Engineer: The target is a PKD domain-containing protein from Gammaproteobacteria.

Target sequence: MAVASVDLGNAVGADQKVTTPATTFATTDTIYAAVATTGSAANAVLNAKWTFGDGQTVNESSQTIAPNGDAVTSFHISKPDGWPKGSYKVEISLDGKVVASKDFTVQ

Starting nanobody, numbered sequentially: QVQLVESGGGLVQAGGSLRLSCAASGISSEGYDMAWYRQDPGKQRALVARITHNGRAIYDDSVKGRFTISRDNAKNTVHLQMNSLKPEDTAVYYCNAETVFLPKDYWGQGTQVTVSS

Structure prediction before any mutation:
């Protein structure tokens, strides 16, 4: 079982895929990371760690998955009082090992 | 290292004005809420004014209409304009920076404000 891709967007559909891939977001957006996986596992742990420009942790969460074939798992973050503008990163880990990262900005 | 340095305190007569300044280093101020607190001898620090990362100002009732908080993110500074000062405003004033993502904050060393009658 492996992570095939990570896409970012401000909305996901019923299939958990982002509706419009993007790397720039508004201060009021909910920001999703859609993690596509291939293969099967009885117990795998995906982790998303979100950071702001100078390395401050924004959010970190984990999901335990048991995929049987291709699957999409989404993570999201929100800030009701608005995101600080600047540069961000999300790192995706599989079973404790970083396997992907994506940079994005809020403007 | 995060450092907050206050200036602009001093002795002023009642009815006068002071402008406190706080210079921040080691942070990008856009990721922080900034505030001024005061401390009276033997008491805990109390909020005077806060300005959020999105620019919203919040004041203690005792200073509304007299004090104005402002921030300049390009210079990493925050200011407290203190007008119509009263002897009751005498205290040590501290600059505070609180991260907007997780609870953690930083404090300056304080600046004395003394208002004489």
């Amino acid at each position: 079982m492996a992570v095939a891709s990570v896409d970012l967007g401000n909305a996901v559909g019923a299939d958990q895929k982002v509706t419009t891939p993007a790397t720039t977001f508004a201060t009021t957006d909910t920001i999703y990371a859609a993690v596509a996986t291939t293969g099967s596992a009885a117990n795998a742990v995906l982790n998303a760690k979100w950071t702001f420009g100078d390395g401050q942790t924004v959010n970190e969460s984990s999901q335990t998955i048991a995929p049987n074939g291709d699957a999409v798992t989404s993570f999201h973050i929100s800030k009701p009082d608005g995101w600080p503008k600047g540069s961000y990163k999300v790192e995706i880990s599989l079973d404790g090992k970083v396997v992907a990262s994506k940079d994005f900005t809020v403007q | 290292q995060v450092q907050l340095v206050e200036s602009g305190g001093g002795l002023v007569q009642a009815g006068g004005s002071l402008r406190l300044s706080c210079a921040a280093s080691g942070i990008s101020s856009e990721g922080y809420d900034m505030a001024w607190y005061r401390q009276d001898p033997g008491k805990q620090r109390a909020l005077v004014a806060r300005i959020t990362h999105n620019g919203r100002a919040i004041y203690d009732d005792s200073v509304k209409g007299r004090f104005t908080i402002s921030r300049d993110n390009a210079k990493n500074t925050v200011h407290l304009q203190m007008n119509s000062l009263k002897p009751e405003d005498t205290a040590v004033y501290y600059c505070n920076a609180e991260t907007v993502f997780l609870p953690k904050d930083y404090w300056g060393q304080g600046t004395q404000v003394t208002v004489s009658s």

Analyst: However plausible they seem, all the structures and binding effects here are computed, not measured.

Engineer: What does H53F do in the nanobody's CDR2?

Analyst: Its predicted effect is positive, so it becomes the baseline. His53 hydrogen-bonds to the backbone of target Gly82 and rests against Pro84. Phe53 keeps Pro84 and adds Asp81 but gives up that bond, and binder Asn54 loses its bond to the Asp81 backbone. Nonpolar packing may matter more on this target loop than hydrogen bonding.

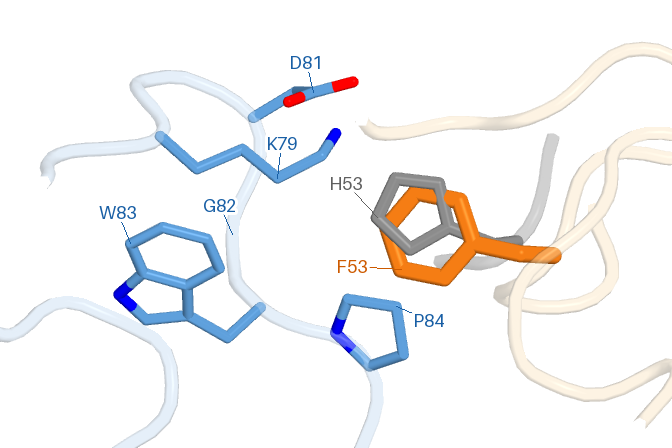
H53F near target Asp81, Gly82 and Pro84, with the old side chain gray, the new one orange and target residues blue. Throughout, dashed lines are the polar contacts of just the one model drawn; some don't hold up in repeat predictions, and the text doesn't count them.

Engineer: What about S28G/F101R?

Analyst: The predicted effect is strongly negative, and no reliable binding pose emerges. Ser28 in CDR1 only grazes target Phe52 and Asp54, but Phe101 in CDR3 nestles among target Phe52, Gln56, Val58, Lys79, Trp83, Pro84 and Tyr88. Charged arginine probably suits that largely hydrophobic pocket poorly, though the replacements are not separated.

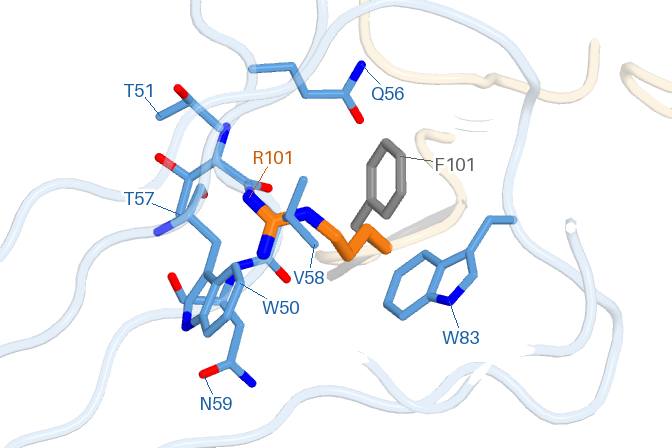
F101R laid onto the earlier pose, near target Gln56, Val58 and Trp83.

Engineer: And D105E, in CDR3?

Analyst: The predicted effect is neutral, so the baseline stays. Both side chains are acidic, and neither makes lasting contact with the target.

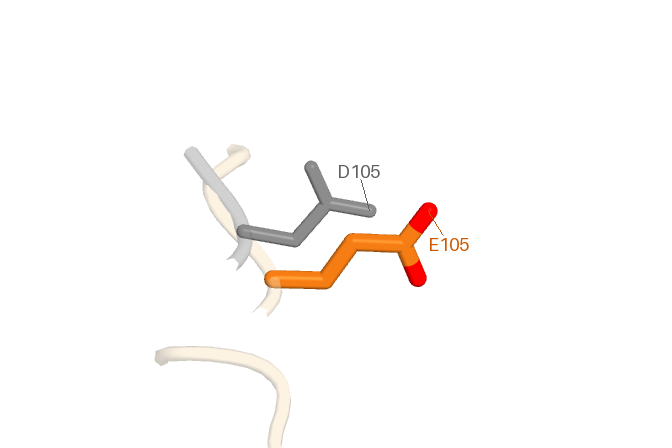
D105E, with no target residue close enough to draw.

Engineer: How does F101H fare?

Analyst: It has a large negative predicted effect and leaves the pose uncertain. As the sole replacement, it shows how much depends on Phe101. Histidine is also a flat ring, but smaller and more polar, so it probably matches the pocket's hydrophobic walls less well.

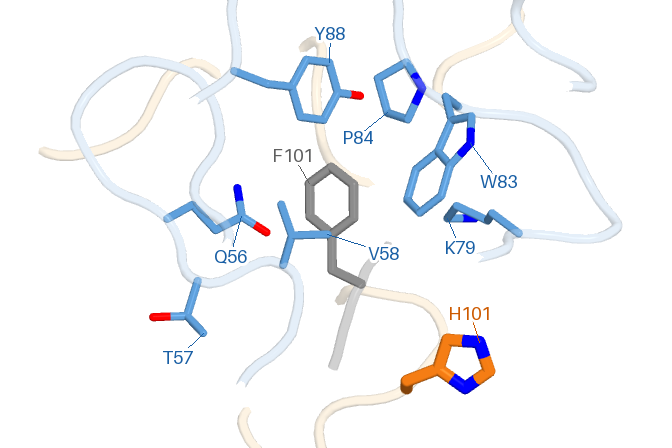
F101H laid onto the earlier pose, near target Val58, Trp83 and Tyr88.

Engineer: What comes of S28I/T99N?

Analyst: A positive predicted effect, and both replacements enter the baseline. In CDR3, Thr99 lies against target Gln56, whereas Asn99 hydrogen-bonds to it, as amide side chains readily do. Ile28 has no persistent contact in this model. The new bond is a plausible cause, but neither replacement is tested alone.

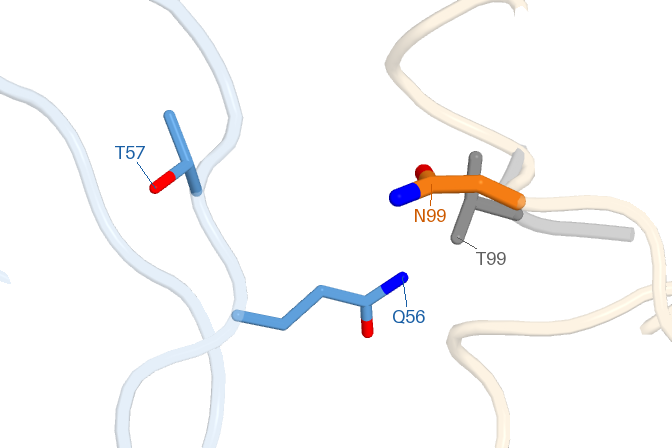
T99N beside target Gln56 and Thr57.

Engineer: Does I58E in CDR2 change anything?

Analyst: Its predicted effect is neutral, and it is not kept. Binder position 58 does not engage the target with either residue, which may be why it tolerates a charge.

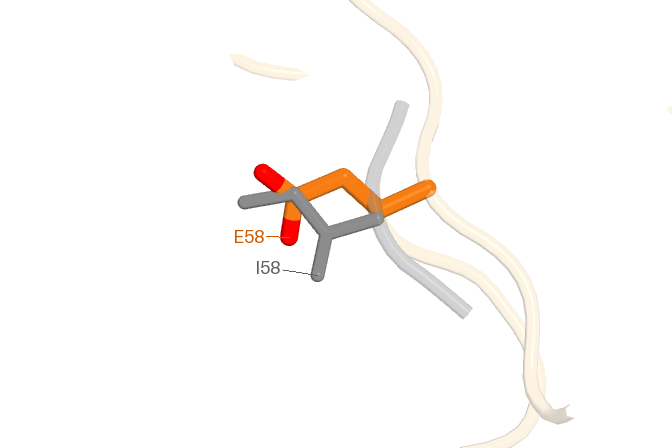
I58E, with no target residue near enough to show.

Engineer: What happens with I27H/S29N/F101Y?

Analyst: For this mutant the predicted effect is negative. Tyr101 retains the pocket contacts and adds a hydrogen bond to target Tyr88. In CDR1, Asn29 sits more firmly on target Phe52 than serine does, while His27 loosens isoleucine's contact with target Asp54. That loosening, or the cost of burying a hydroxyl, could outweigh the gains.

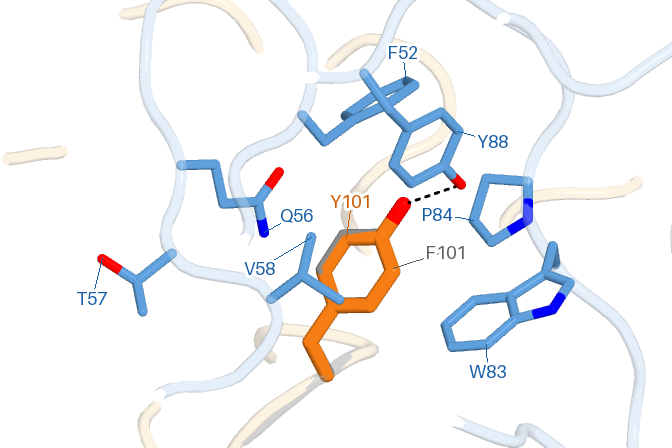
F101Y among target Phe52, Val58, Trp83 and Tyr88.

Engineer: And Y32S, in CDR1?

Analyst: The predicted effect is sharply negative, with no dependable pose. Tyr32 leans on target Gln56, and serine removes the whole ring. That contact may not be the full explanation, since a large aromatic side chain could also support the binder's own loops.

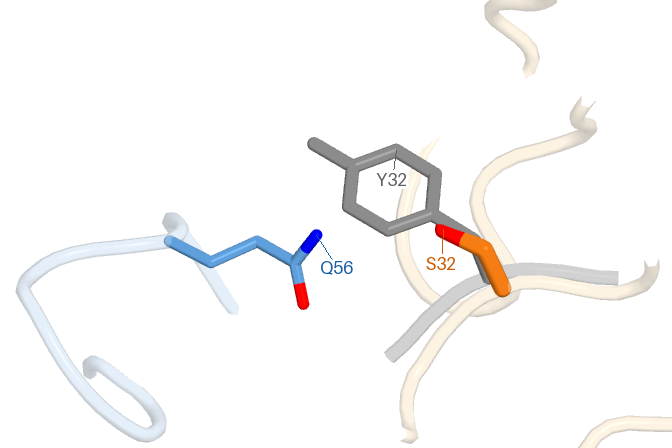
Y32S beside target Gln56.

Engineer: How about G31A/A57T/D105E?

Analyst: Here the predicted effect is positive, and all three are carried forward. Gly31 bonds to target Gln56 through its backbone; Ala31, with its added methyl, instead packs against Phe52 and Gln56. Binder Ile28 gains contact with Gln56 and Glu30 with Phe52, while Tyr32 eases off Gln56. Binder positions 57 and 105 make no regular contact, so a snugger CDR1 is the likeliest explanation, though Ala31 is not isolated.

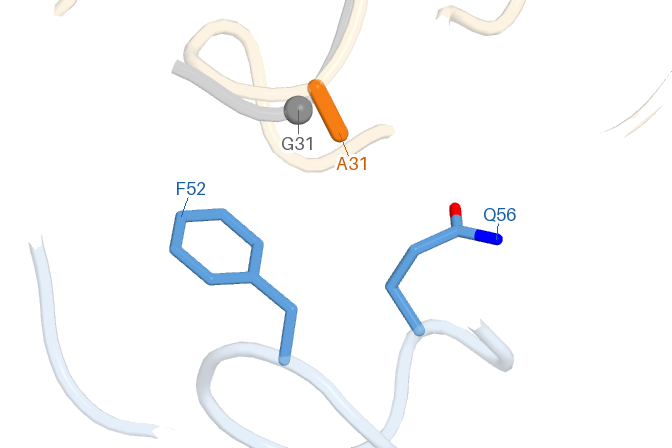
G31A beside target Phe52 and Gln56.

Engineer: What does L102I do in CDR3?

Analyst: The predicted effect is neutral, leaving the baseline unchanged. Leu102 rests on target Thr57, while its isomer only brushes Gln56, Thr57 and Val58. Binder Ile28 and Ala31 also lose contact with Gln56, at no evident cost.

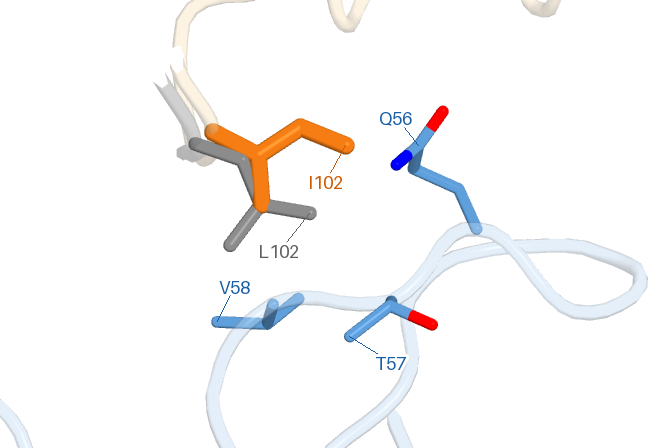
L102I along target Gln56, Thr57 and Val58.

Engineer: And F101T/L102Q?

Analyst: That mutant's predicted effect is strongly negative, and its placement is uncertain. Threonine is probably too small and polar to substitute for Phe101 in the pocket. Glutamine also puts a polar group where Leu102 meets target Thr57, and its share of the loss is unknown.

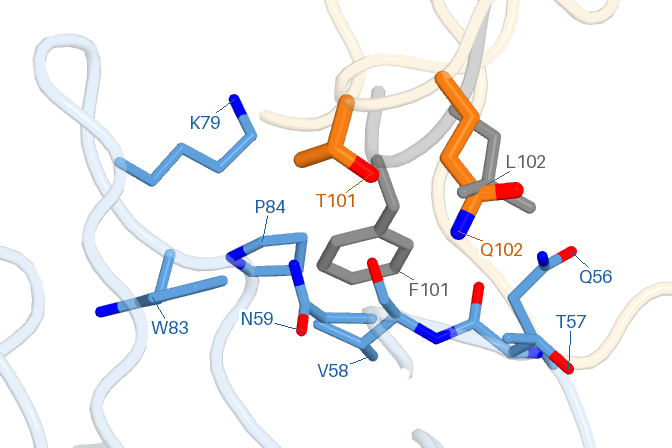
F101T/L102Q laid onto the earlier pose, near target Thr57, Val58 and Trp83.

Engineer: What about V100W/F101Y/L102W?

Analyst: A large negative effect is predicted, without a trustworthy pose. In the baseline, Val100 touches target Lys79 and Pro84 and bonds to Lys79 through its backbone, Phe101 fills the pocket, and Leu102 meets Thr57. Tyr101 holds a pose in an earlier mutant, so crowding by the flanking tryptophans is a reasonable suspicion.

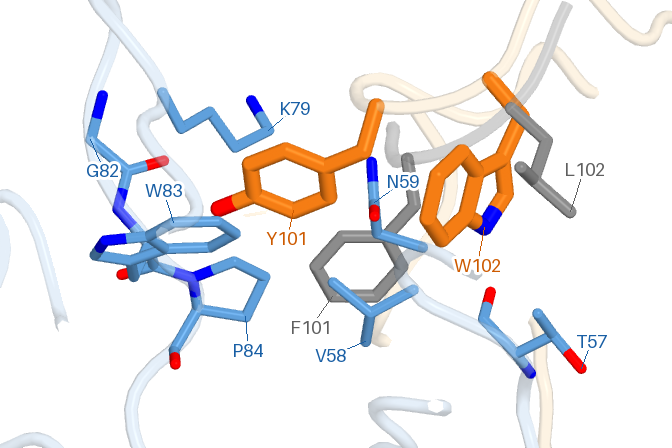
F101Y/L102W laid onto the earlier pose, near target Thr57, Val58 and Trp83.

Engineer: How does F53Y/N54Y/K104E come out?

Analyst: Its predicted effect is negative. Phe53 now lies against target Trp83 and Pro84; Tyr53 keeps Pro84 but trades Trp83 for a hydrogen bond to the Gly82 backbone. Binder Ile28 loses Gln56 and Val100 loses Pro84, while binder positions 54 and 104 make no stable contact. The bond seems not to repay the lost packing, although the other replacements may contribute.

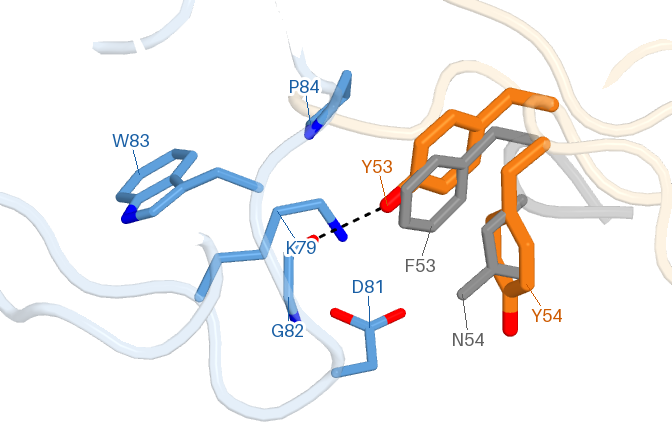
F53Y/N54Y near target Gly82, Trp83 and Pro84.

Engineer: And F53H/N54Y/L102I?

Analyst: The predicted effect is negative by a wide margin. His53 keeps Pro84, loses Trp83 and bonds to the target's Gly82 backbone, as does Tyr54, which also presses against Gly82. Ile102 makes only light contacts, and Ile28 and Ala31 lose Gln56, just as with the neutral L102I alone. That points toward the CDR2 replacements and fits the earlier preference for Phe53 over histidine.

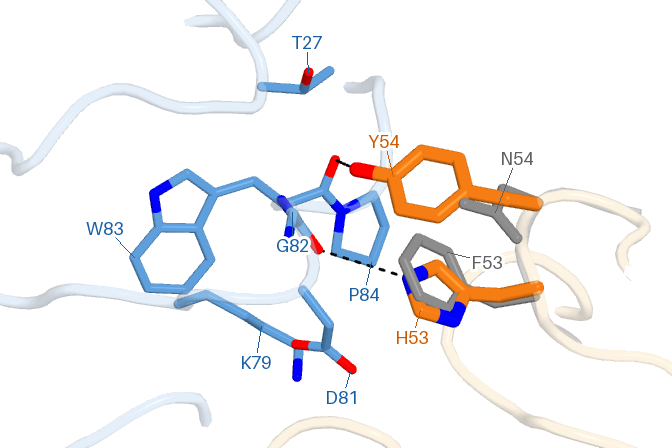
F53H/N54Y near target Asp81, Gly82 and Pro84.

Engineer: What does S29F/T52A/L102I give?

Analyst: A positive predicted effect, making this mutant the baseline. Binder positions 29 and 52 have no consistent target contact before or after, and Ile102 again trades packing on Thr57 for glancing contacts. Phe53 gains target Gly82, while Val100 loses its backbone bond to Lys79. The loops may settle differently, but the contacts do not clearly explain the gain.

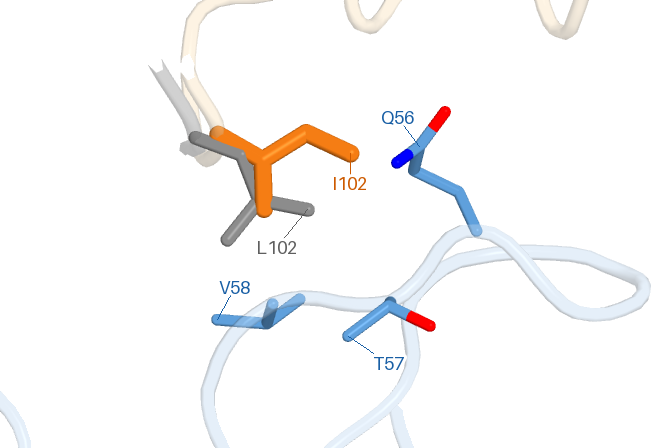
L102I beside target Gln56, Thr57 and Val58.

Engineer: What about A31G/F53V/I102Y?

Analyst: The predicted effect is heavily negative, and no convincing pose forms. Glycine removes the methyl that meets target Phe52 and Gln56, and valine probably cannot cover the Asp81 to Pro84 stretch as Phe53 does. Tyrosine adds bulk where Ile102 only skims the target. Any of them could contribute.

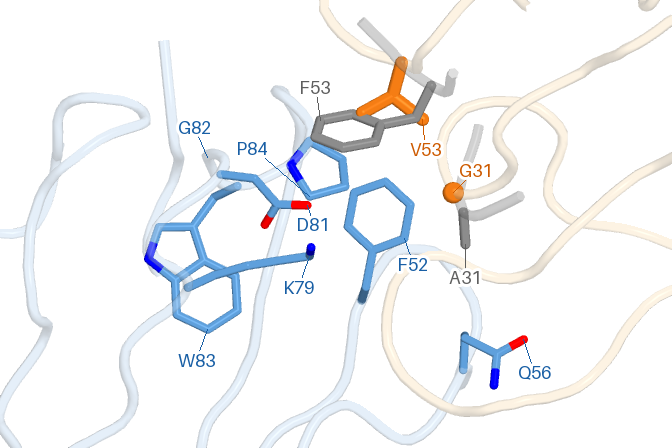
F53V/A31G near target Phe52, Gln56, Trp83 and Pro84.

Engineer: And I28S/E30R/N99P?

Analyst: This has a strongly negative predicted effect. Ile28 by now covers target Phe52, Asp54 and Gln56, of which serine keeps only Phe52. Arg30 abandons glutamate's contact with Phe52 and just reaches target Pro84 and Lys85. Pro99 touches Gln56 but lacks asparagine's hydrogen bond. Binder Ala31 shifts from Gln56 to Pro84, Phe53 loses Trp83, and Val100 loses Lys79. New backbone bonds from Val100 and Phe101 to Gln56 apparently do not compensate.

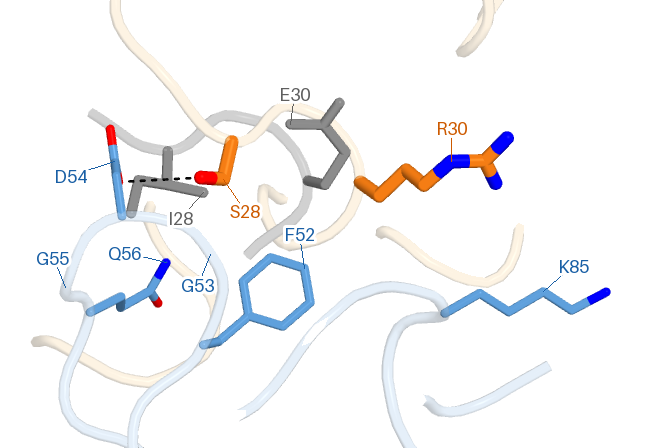
I28S/E30R near target Phe52, Asp54, Gln56 and Lys85.

Engineer: How does Y32R/V100L/F101L fare?

Analyst: Its predicted effect is very negative, with the pose unresolved. Leu101 is hydrophobic but lacks the flat ring that fits the pocket. Leucine also enlarges Val100 beside target Lys79 and Pro84, and arginine replaces Tyr32, which now only grazes Gln56. Losing either ring could matter, given the earlier single replacements.

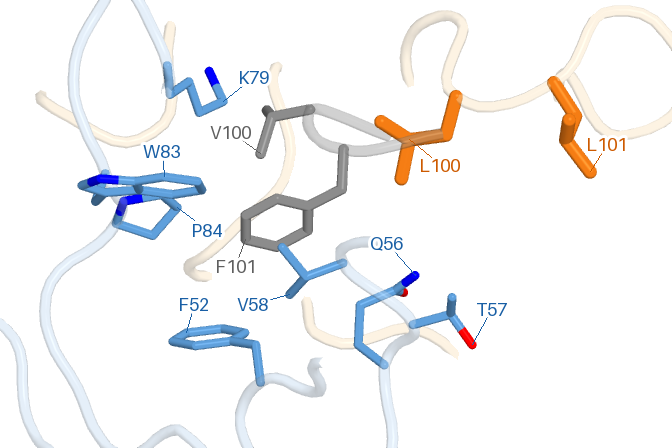
F101L/V100L laid onto the earlier pose, near target Val58, Lys79 and Pro84.

Engineer: And A31S/F101V?

Analyst: The predicted effect is again large and negative, and the binder has no reliable placement. Serine adds a hydroxyl where Ala31 meets target Phe52 and Gln56. Valine probably leaves much of the Phe101 pocket empty, though this mutant cannot apportion the loss.

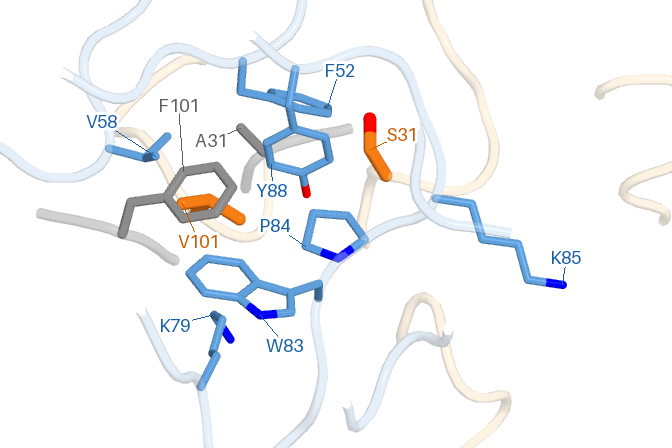
F101V/A31S near target Phe52, Val58, Trp83 and Tyr88.

Engineer: Which design is best overall?

Analyst: The baseline carrying S28I/S29F/G31A/T52A/H53F/A57T/T99N/L102I/D105E. Its predicted effect relative to the start is strongly positive, and its interface is modelled with confidence.

Its sequence: QVQLVESGGGLVQAGGSLRLSCAASGIIFEAYDMAWYRQDPGKQRALVARIAFNGRTIYDDSVKGRFTISRDNAKNTVHLQMNSLKPEDTAVYYCNAENVFIPKEYWGQGTQVTVSS

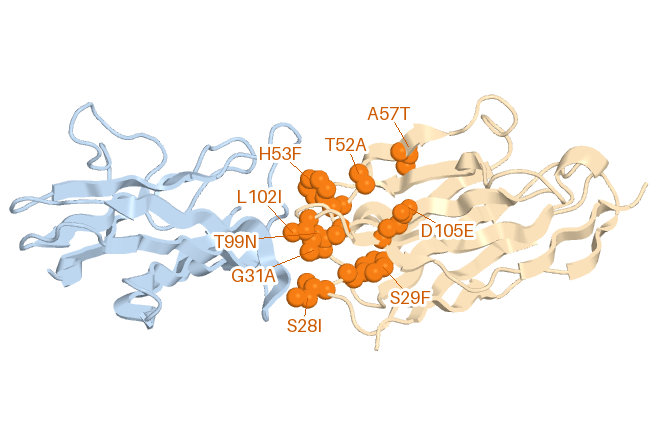
The final complex, with the target pale blue, the binder pale orange and side chains that differ from the start as orange spheres.

Engineer: What does this target want from a binder?

Analyst: Above all, the predictions favor phenylalanine at binder position 101, in the pocket lined by target Phe52, Val58, Trp83, Pro84 and Tyr88. They also favor Phe53 across the target's Asp81 to Pro84 loop. With support only from combined replacements, they favor nonpolar Ile28 and small Ala31 against target Phe52 and Gln56, Glu30 on Phe52, an Asn99 amide bonding to Gln56, and compact Val100 beside Lys79 and Pro84. Tyr32 is worth keeping despite its light contact, and position 102 accepts leucine or isoleucine.

The predictions argue against smaller, polar or charged residues at 101, and probably against bulky rings on either side of it. They also discourage trading nonpolar packing for hydrogen bonds, since the mutants that add such bonds at 53 or 101 all fall below their baseline.